# Changing a minibinder against a Nocardia Fic family protein

The target, a Fic family protein from Nocardia: MLPAPLLDLTAYIEPRRDRYYAGLLGVSTQGDWLSWFEFFLEVITEQAHDSLGRALRLDALRSELRGRVAKARSSALLPALIDELFRVPIISINGAKEALNVTHRSATLNLEKLVAAGILVEITRGRQRFFAAPEVLAVMSGEI

The starting design, a 63-residue minibinder: SEEDLNRAQQRMLAAIASGDQARIARAGEEFKREAKKEGDSDDVIRVYFLMFKILYNPVRAHQ

Predicted structure:
Amino acid sequence: MLPAPLLDLTAYIEPRRDRYYAGLLGVSTQGDWLSWFEFFLEVITEQAHDSLGRALRLDALRSELRGRVAKARSSALLPALIDELFRVPIISINGAKEALNVTHRSATLNLEKLVAAGILVEITRGRQRFFAAPEVLAVMSGEI
Amino acid sequence: SEEDLNRAQQRMLAAIASGDQARIARAGEEFKREAKKEGDSDDVIRVYFLMFKILYNPVRAHQ
Repeated sequence: MLPAPLLDLTAYIEPRRDRYYAGLLGVSTQGDWLSWFEFFLEVITEQAHDSLGRALRLDALRSELRGRVAKARSSALLPALIDELFRVPIISINGAKEALNVTHRSATLNLEKLVAAGILVEITRGRQRFFAAPEVLAVMSGEI
Repeated sequence: SEEDLNRAQQRMLAAIASGDQARIARAGEEFKREAKKEGDSDDVIRVYFLMFKILYNPVRAHQ
């Protein structure tokens, strides 16, 4: 069987629709933004590699962002943190701590350096702090 | 309030699930207004709408 069955997007997407809505409902009823962002990240991971063009644009953006932080003579951890943002484009302090294998303080300082560089935007909800990479999200959304 | 923003998010997500463009547009404007009331910057609001666009478009990106 050739490409036509592989292009049946309804069959590909329908099994995932319930997961999308269960994750979304969890945020709405419980205020659990962490769970919603985690579900969103699973969706992106499964979709980021569906298009060669998008994958190439993500790779080009990764190289560009690494170049921006290399010029700043800042933390040696910033290139690794940038690489992680292409897996986890919305990241918590604990997520960065685990990904970089550093202290909570060090993760926070490096995230704040990327905010100061205009690469991350901080989203605070109550006591929860999240850091999002708008340029990465824009490529994933198809806007650029 | 945070509760008002959470409800606006719920309505936006339900609108996306429905696929109804007019409903999505109305819910989006409500969400934006509530986010501004909570003090979210334009940059934060843009992140939210990029996320909504990703969720809205994963089915339709291949058309």

The site included a helical face rich in aromatic side chains, among them the target's Tyr20, Trp33, Trp36, Phe37 and Phe40. Nearby lay a strand carrying Val121, Ile123 and Arg125, and the end of the chain, from Pro134 to Glu143. The binder met this surface mainly with its first and third helices.

Every structure and outcome here was computed, and none was measured at the bench. Each variant was built on, and compared with, the best design so far, which we'll call the reference.

## Leu13 to Phe and Lys53 to Tyr

This variant came out far behind in the prediction. The binder's Leu13 had rested against the target's Leu24, while Lys53 had formed a salt bridge with Glu143. Tyrosine cannot supply that charge, and phenylalanine needs more room than leucine. The variant had no reliable placement, so neither explanation could be checked.

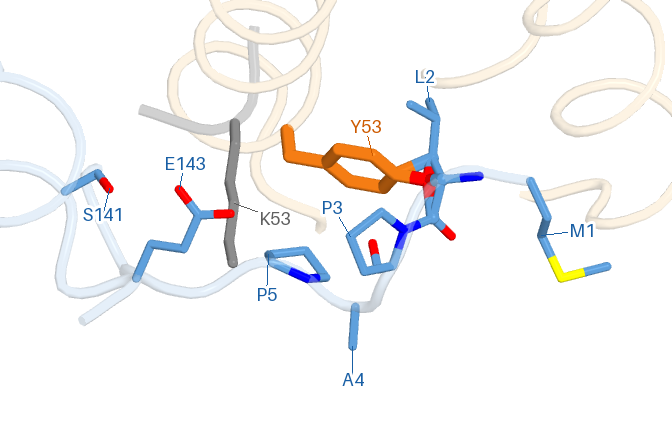
Lys53 to Tyr near the target's Ser141 and Glu143, with the old side chain gray, the new one orange and target residues blue. Only one of the repeated predictions is pictured each time, with dashes for its possible hydrogen bonds; only those that persist from model to model count as bonds in the text.

## Val44 to Thr and Ala61 to Ile

Predicted affinity fell sharply. Val44, in the binder's third helix, had lain against the target's Ile123, whereas Ala61 had no lasting contact. Threonine's hydroxyl may have suited that oily neighbor poorly, but the complex was too uncertain to assign blame.

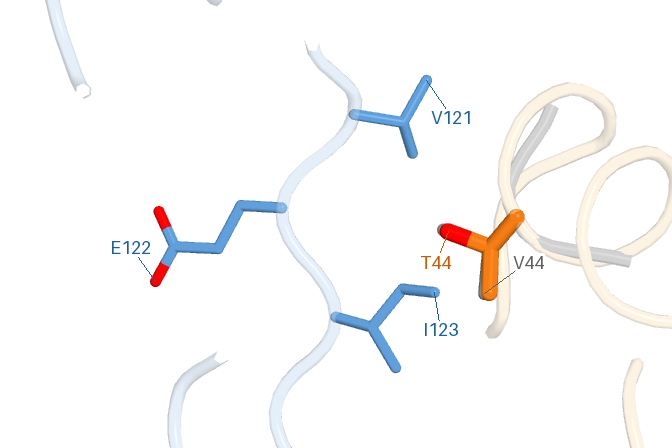
Val44 to Thr beside the target's Val121, Glu122 and Ile123.

## Ala17 to Ile

The result was a poorer predicted binder. In the first helix, alanine had touched the target's Tyr21, and isoleucine met Tyr20 instead. The larger, branched side chain thus traded one ring for another, perhaps because it fitted the original space less well.

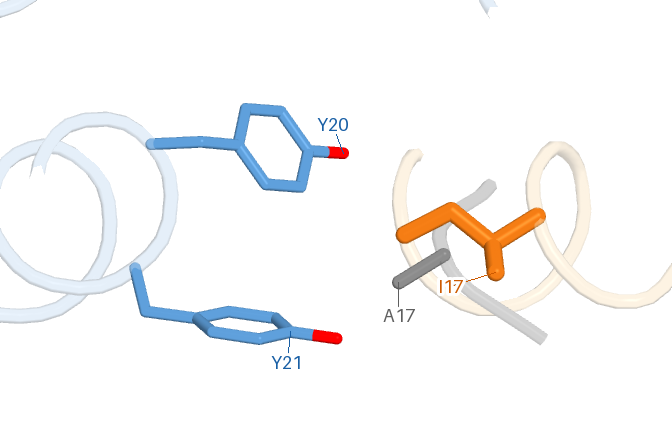
Ala17 to Ile with the target's Tyr20 and Tyr21.

## Val59 to Ile and His62 to Met

Here the design came out well behind in the prediction and had no convincing bound arrangement. Near the binder's tail, Val59 had only grazed the target's Leu9, and His62 had no regular partner. Such sparse contacts did not explain the loss.

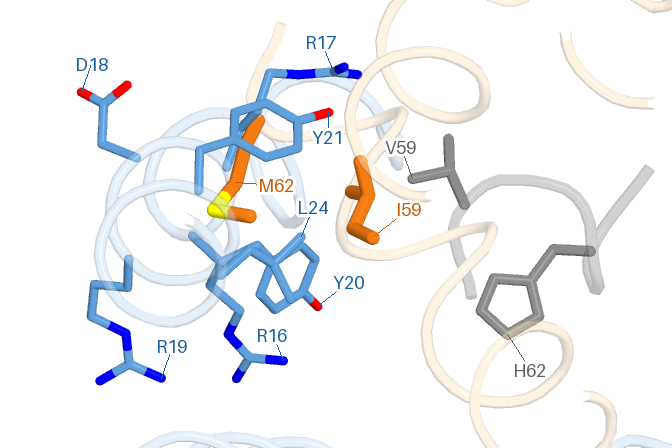
Val59 to Ile and His62 to Met, laid onto the earlier design's pose, near the target's Arg17, Tyr20 and Tyr21.

## Gln9 to Phe and Tyr48 to Leu

This pair made a much poorer predicted binder. Gln9 had touched the target's Val27 and Trp33. The binder's Tyr48 had contacted Trp33 and Ile123 while hydrogen bonding to Arg125. Leucine cannot make that side-chain bond, and a ring at position 9 might have crowded Trp33, but no dependable structure emerged to settle it.

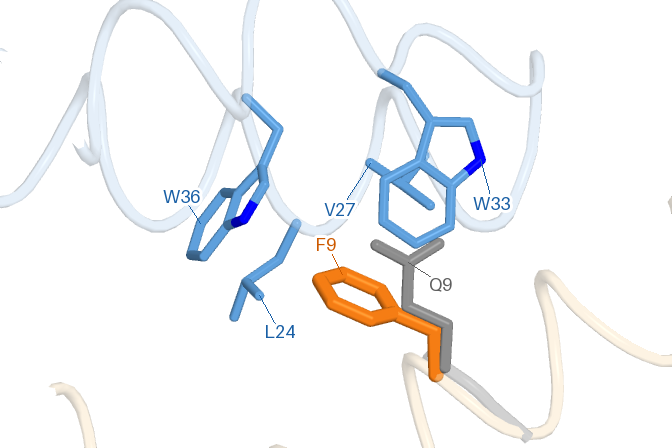
Gln9 to Phe among the target's Leu24, Val27, Trp33 and Trp36.

## Pro58 to Ser

Predicted affinity rose, and this variant became the reference. Proline had brushed the target's Tyr20 and Gln47; serine sat against Phe40, and the binder shifted. Its Val47, Tyr48 and Met51 gained contacts with Val121, Leu34 and Leu41, respectively, while Gln10, Leu13 and Met51 lost theirs with Ser28, Leu24 and Trp36. Proline lacks the backbone NH that helices use for hydrogen bonding, so removing it may have let the third helix settle more comfortably.

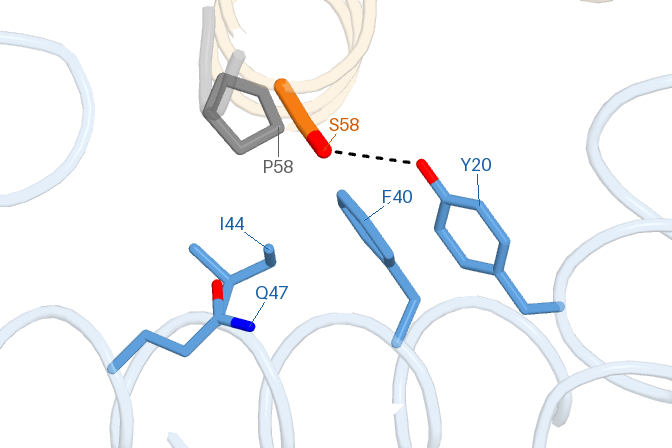
Pro58 to Ser near the target's Tyr20, Phe40 and Gln47.

## Val44 to Ala and Asn57 to Ala

The variant came out far behind in the prediction. Val44 had covered the target's Ile123, and Asn57 had hydrogen bonded to the backbone of Ser141. Alanine offers less surface and no side-chain hydrogen bond. Either loss could have mattered, and the binder's position was left unresolved.

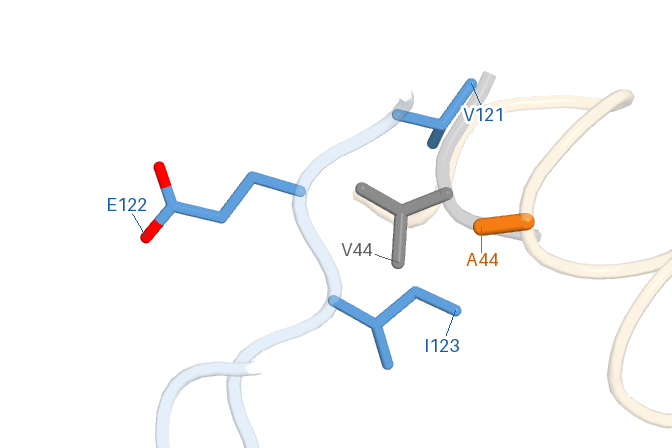
Val44 to Ala beside the target's Val121, Glu122 and Ile123.

## Glu2 to Arg and Phe52 to Tyr

These changes gave a better predicted binder, and both entered the reference. The binder's Glu2 had formed a salt bridge with the target's Arg125, whereas arginine only skimmed Gly126. Position 52 lay against Phe37 with either ring. The contacts did not account for the gain, though they suggested that this salt bridge was dispensable.

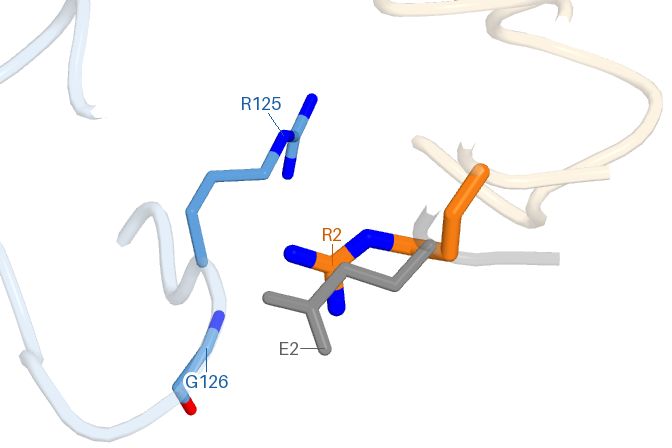
Glu2 to Arg near the target's Arg125 and Gly126.

## Gln9 to Tyr and Asp40 to Glu

Predicted affinity fell steeply. Tyrosine kept position 9's contact with the target's Trp33 and added Phe37. In the binder's loop, however, Asp40's salt bridge with Arg125 gave way to a faint touch from the longer glutamate. The binder's Tyr48 also left Arg125 and met Trp33, which Leu13 lost. Disturbed geometry around Arg125 was one plausible cause, and the bulky new ring another.

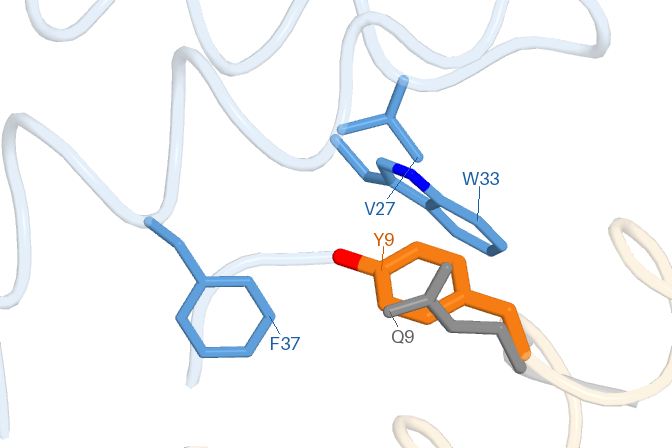
Gln9 to Tyr with the target's Val27, Trp33 and Phe37.

## Leu13 to Asp and Leu55 to Tyr

This was a far poorer predicted binder. Position 13 exchanged contact with the target's Trp33 for a hydrogen bond to Ser28, and position 55 kept Trp36 but lost Phe40. The binder moved, also losing contacts with the target's Leu34, Phe37 and Leu41. One new hydrogen bond apparently could not repay so much lost nonpolar contact, though the two changes could not be separated.

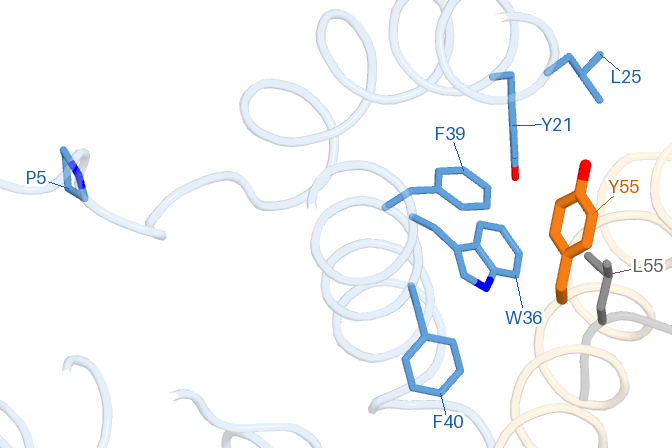
Leu55 to Tyr near the target's Trp36, Phe39 and Phe40.

## Arg2 to Glu and Gln9 to Leu

The variant came out ahead in the prediction and took over as the reference. The restored Glu2 only grazed the target's Arg125 and Gly126, while Leu9 reached both Trp33 and Trp36, where glutamine had met only Trp33. As the binder shifted, its Leu5 and Tyr48 gained Trp33, Leu13 moved from Trp33 to Trp36, and Tyr48 lost packing against Leu34 and Arg125. Leucine plausibly suited the tryptophans by being nonpolar without a ring's bulk, although it was never tested alone.

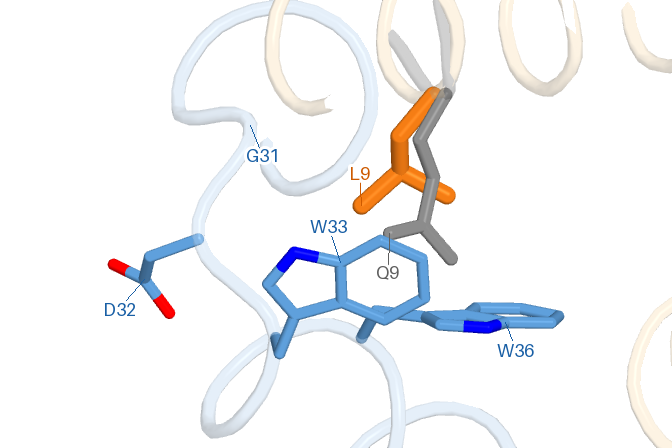
Gln9 to Leu beside the target's Trp33 and Trp36, with the old binder laid onto the new pose.

## Ser58 to Ala and His62 to Asn

Predicted affinity held about level, and the reference stayed. By now Ser58 was hydrogen bonding to the target's Tyr20; alanine only brushed Tyr20, Val43 and Gln47. Asn62 kept histidine's contact with Tyr20 and added Arg16 and Arg17, while the binder's Val59 gained Tyr21. Either these offset the lost bond, or avoiding proline at position 58 mattered more than having a hydroxyl.

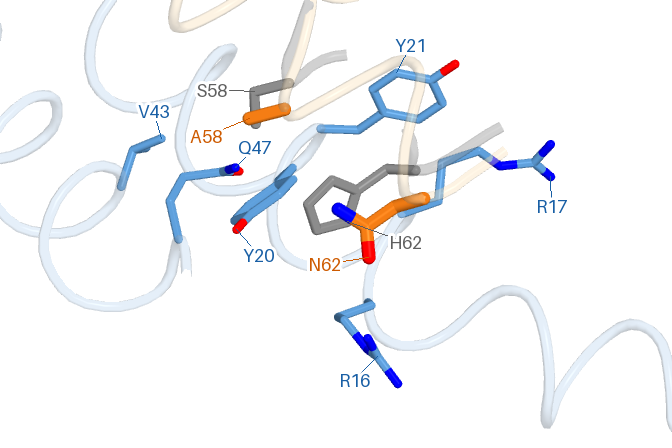
Ser58 to Ala and His62 to Asn near the target's Arg16, Arg17, Tyr20 and Gln47.

## Val44 to Phe and Leu55 to Phe

With these two changes, the design came out far behind in the prediction. Val44 had sat against the target's Ile123, and Leu55 against Leu24 and Trp36. The rings may have overfilled one or both spaces, but the variant could not be placed with any certainty.

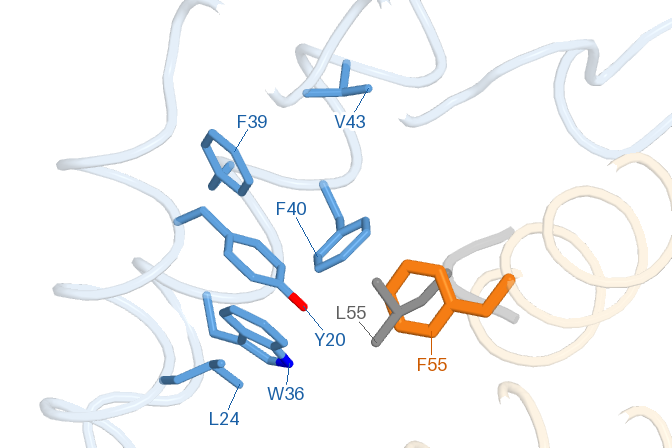
Leu55 to Phe among the target's Leu24, Trp36 and Phe40.

## Ile54 to Val

Predicted affinity fell a long way. The binder's Ile54 had touched the target's Phe40, Leu137, Met140 and Ser141. Valine, one carbon smaller, kept the others but no longer reached Leu137. This single change suggested that the hydrophobic pocket needed filling to its full depth.

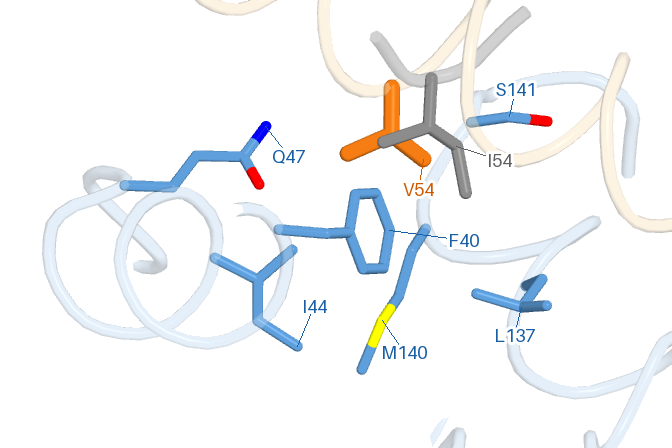
Ile54 to Val with the target's Phe40, Leu137, Met140 and Ser141.

## Arg46 to Met

This change made a much poorer predicted binder. Arginine, in the third helix, had formed a salt bridge with the target's Glu143. Uncharged methionine leaned on Pro134 instead, and the binder's Tyr48 picked up Phe37. The added packing seemed a poor substitute for the charge pair.

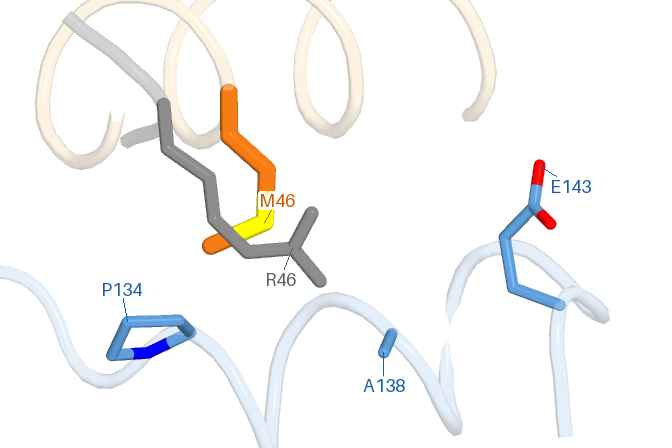
Arg46 to Met near the target's Pro134, Ala138 and Glu143.

## Phe31 to Ala

The variant came out well behind in the prediction. Phe31 had reached from the binder's second helix to the target's Trp33, and alanine made no lasting contact. The binder's Leu5 and Asn6 also lost Trp33, and Leu9 lost Trp36, despite new contacts with the target's Leu24, Ser28 and Phe40. The ring probably both covered Trp33 and braced the first helix.

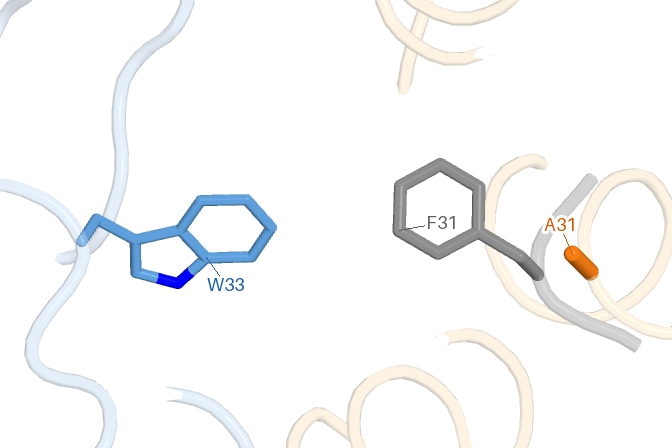
Phe31 to Ala beside the target's Trp33.

## Asp43 to Arg and Ile54 to Ala

Predicted affinity fell heavily, and no trustworthy complex emerged. Asp43 had touched the target's Val121, and Ile54 had filled the pocket beside Phe40 and Leu137. Since valine had already seemed too small there, alanine was a likely cause, though the charge reversal at position 43 may have contributed.

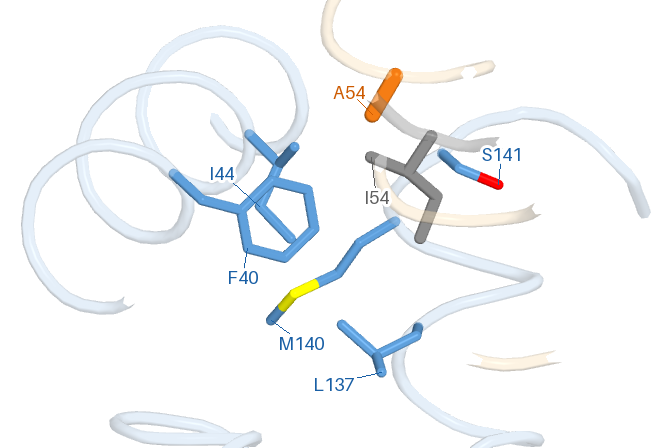
Ile54 to Ala with the target's Phe40, Leu137, Met140 and Ser141.

## The final design

The best design overall was the reference left by Arg2 to Glu and Gln9 to Leu: SEEDLNRALQRMLAAIASGDQARIARAGEEFKREAKKEGDSDDVIRVYFLMYKILYNSVRAHQ

It was a far better predicted binder than the start, with a confidently modelled interface. With position 2 back at glutamate, the changes that remained were Gln9 to Leu, Phe52 to Tyr and Pro58 to Ser.

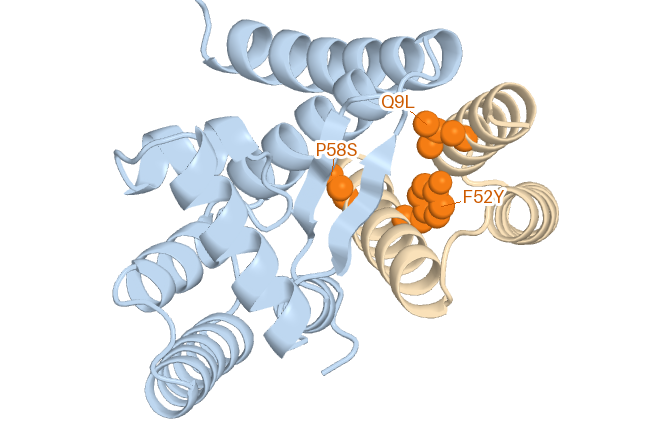
The whole final complex, with the target pale blue, the binder pale orange and side chains that differ from the start as orange spheres.

## What this target wants from a binder

The predictions favored nonpolar side chains of well-matched size over the target's aromatic face. The binder's Leu5, Leu9, Leu13, Phe31, Tyr48, Met51, Tyr52 and Leu55 clustered on Trp33 and Trp36. Val44, Val47 and Leu50 covered the stretch from Ile123 across to Pro134 and Leu137, and Ile54 filled the pocket beside Phe40.

Around that core, the favored design paired the binder's Arg46 with Glu143 and its Asp40 with Arg125. Its Asn6, Tyr48 and Asn57 hydrogen bonded to the target's Trp33, Arg125 and Ser141 backbone, respectively. Position 58 suited a small residue compatible with a helix.

The clearest warnings came from single changes: the predictions disfavored shrinking Ile54 or Phe31, removing Arg46's charge, enlarging Ala17 to isoleucine and keeping proline at 58. Rings at positions 9, 13, 44 and 55 also fared badly, but always alongside another change, so the case against them was weaker.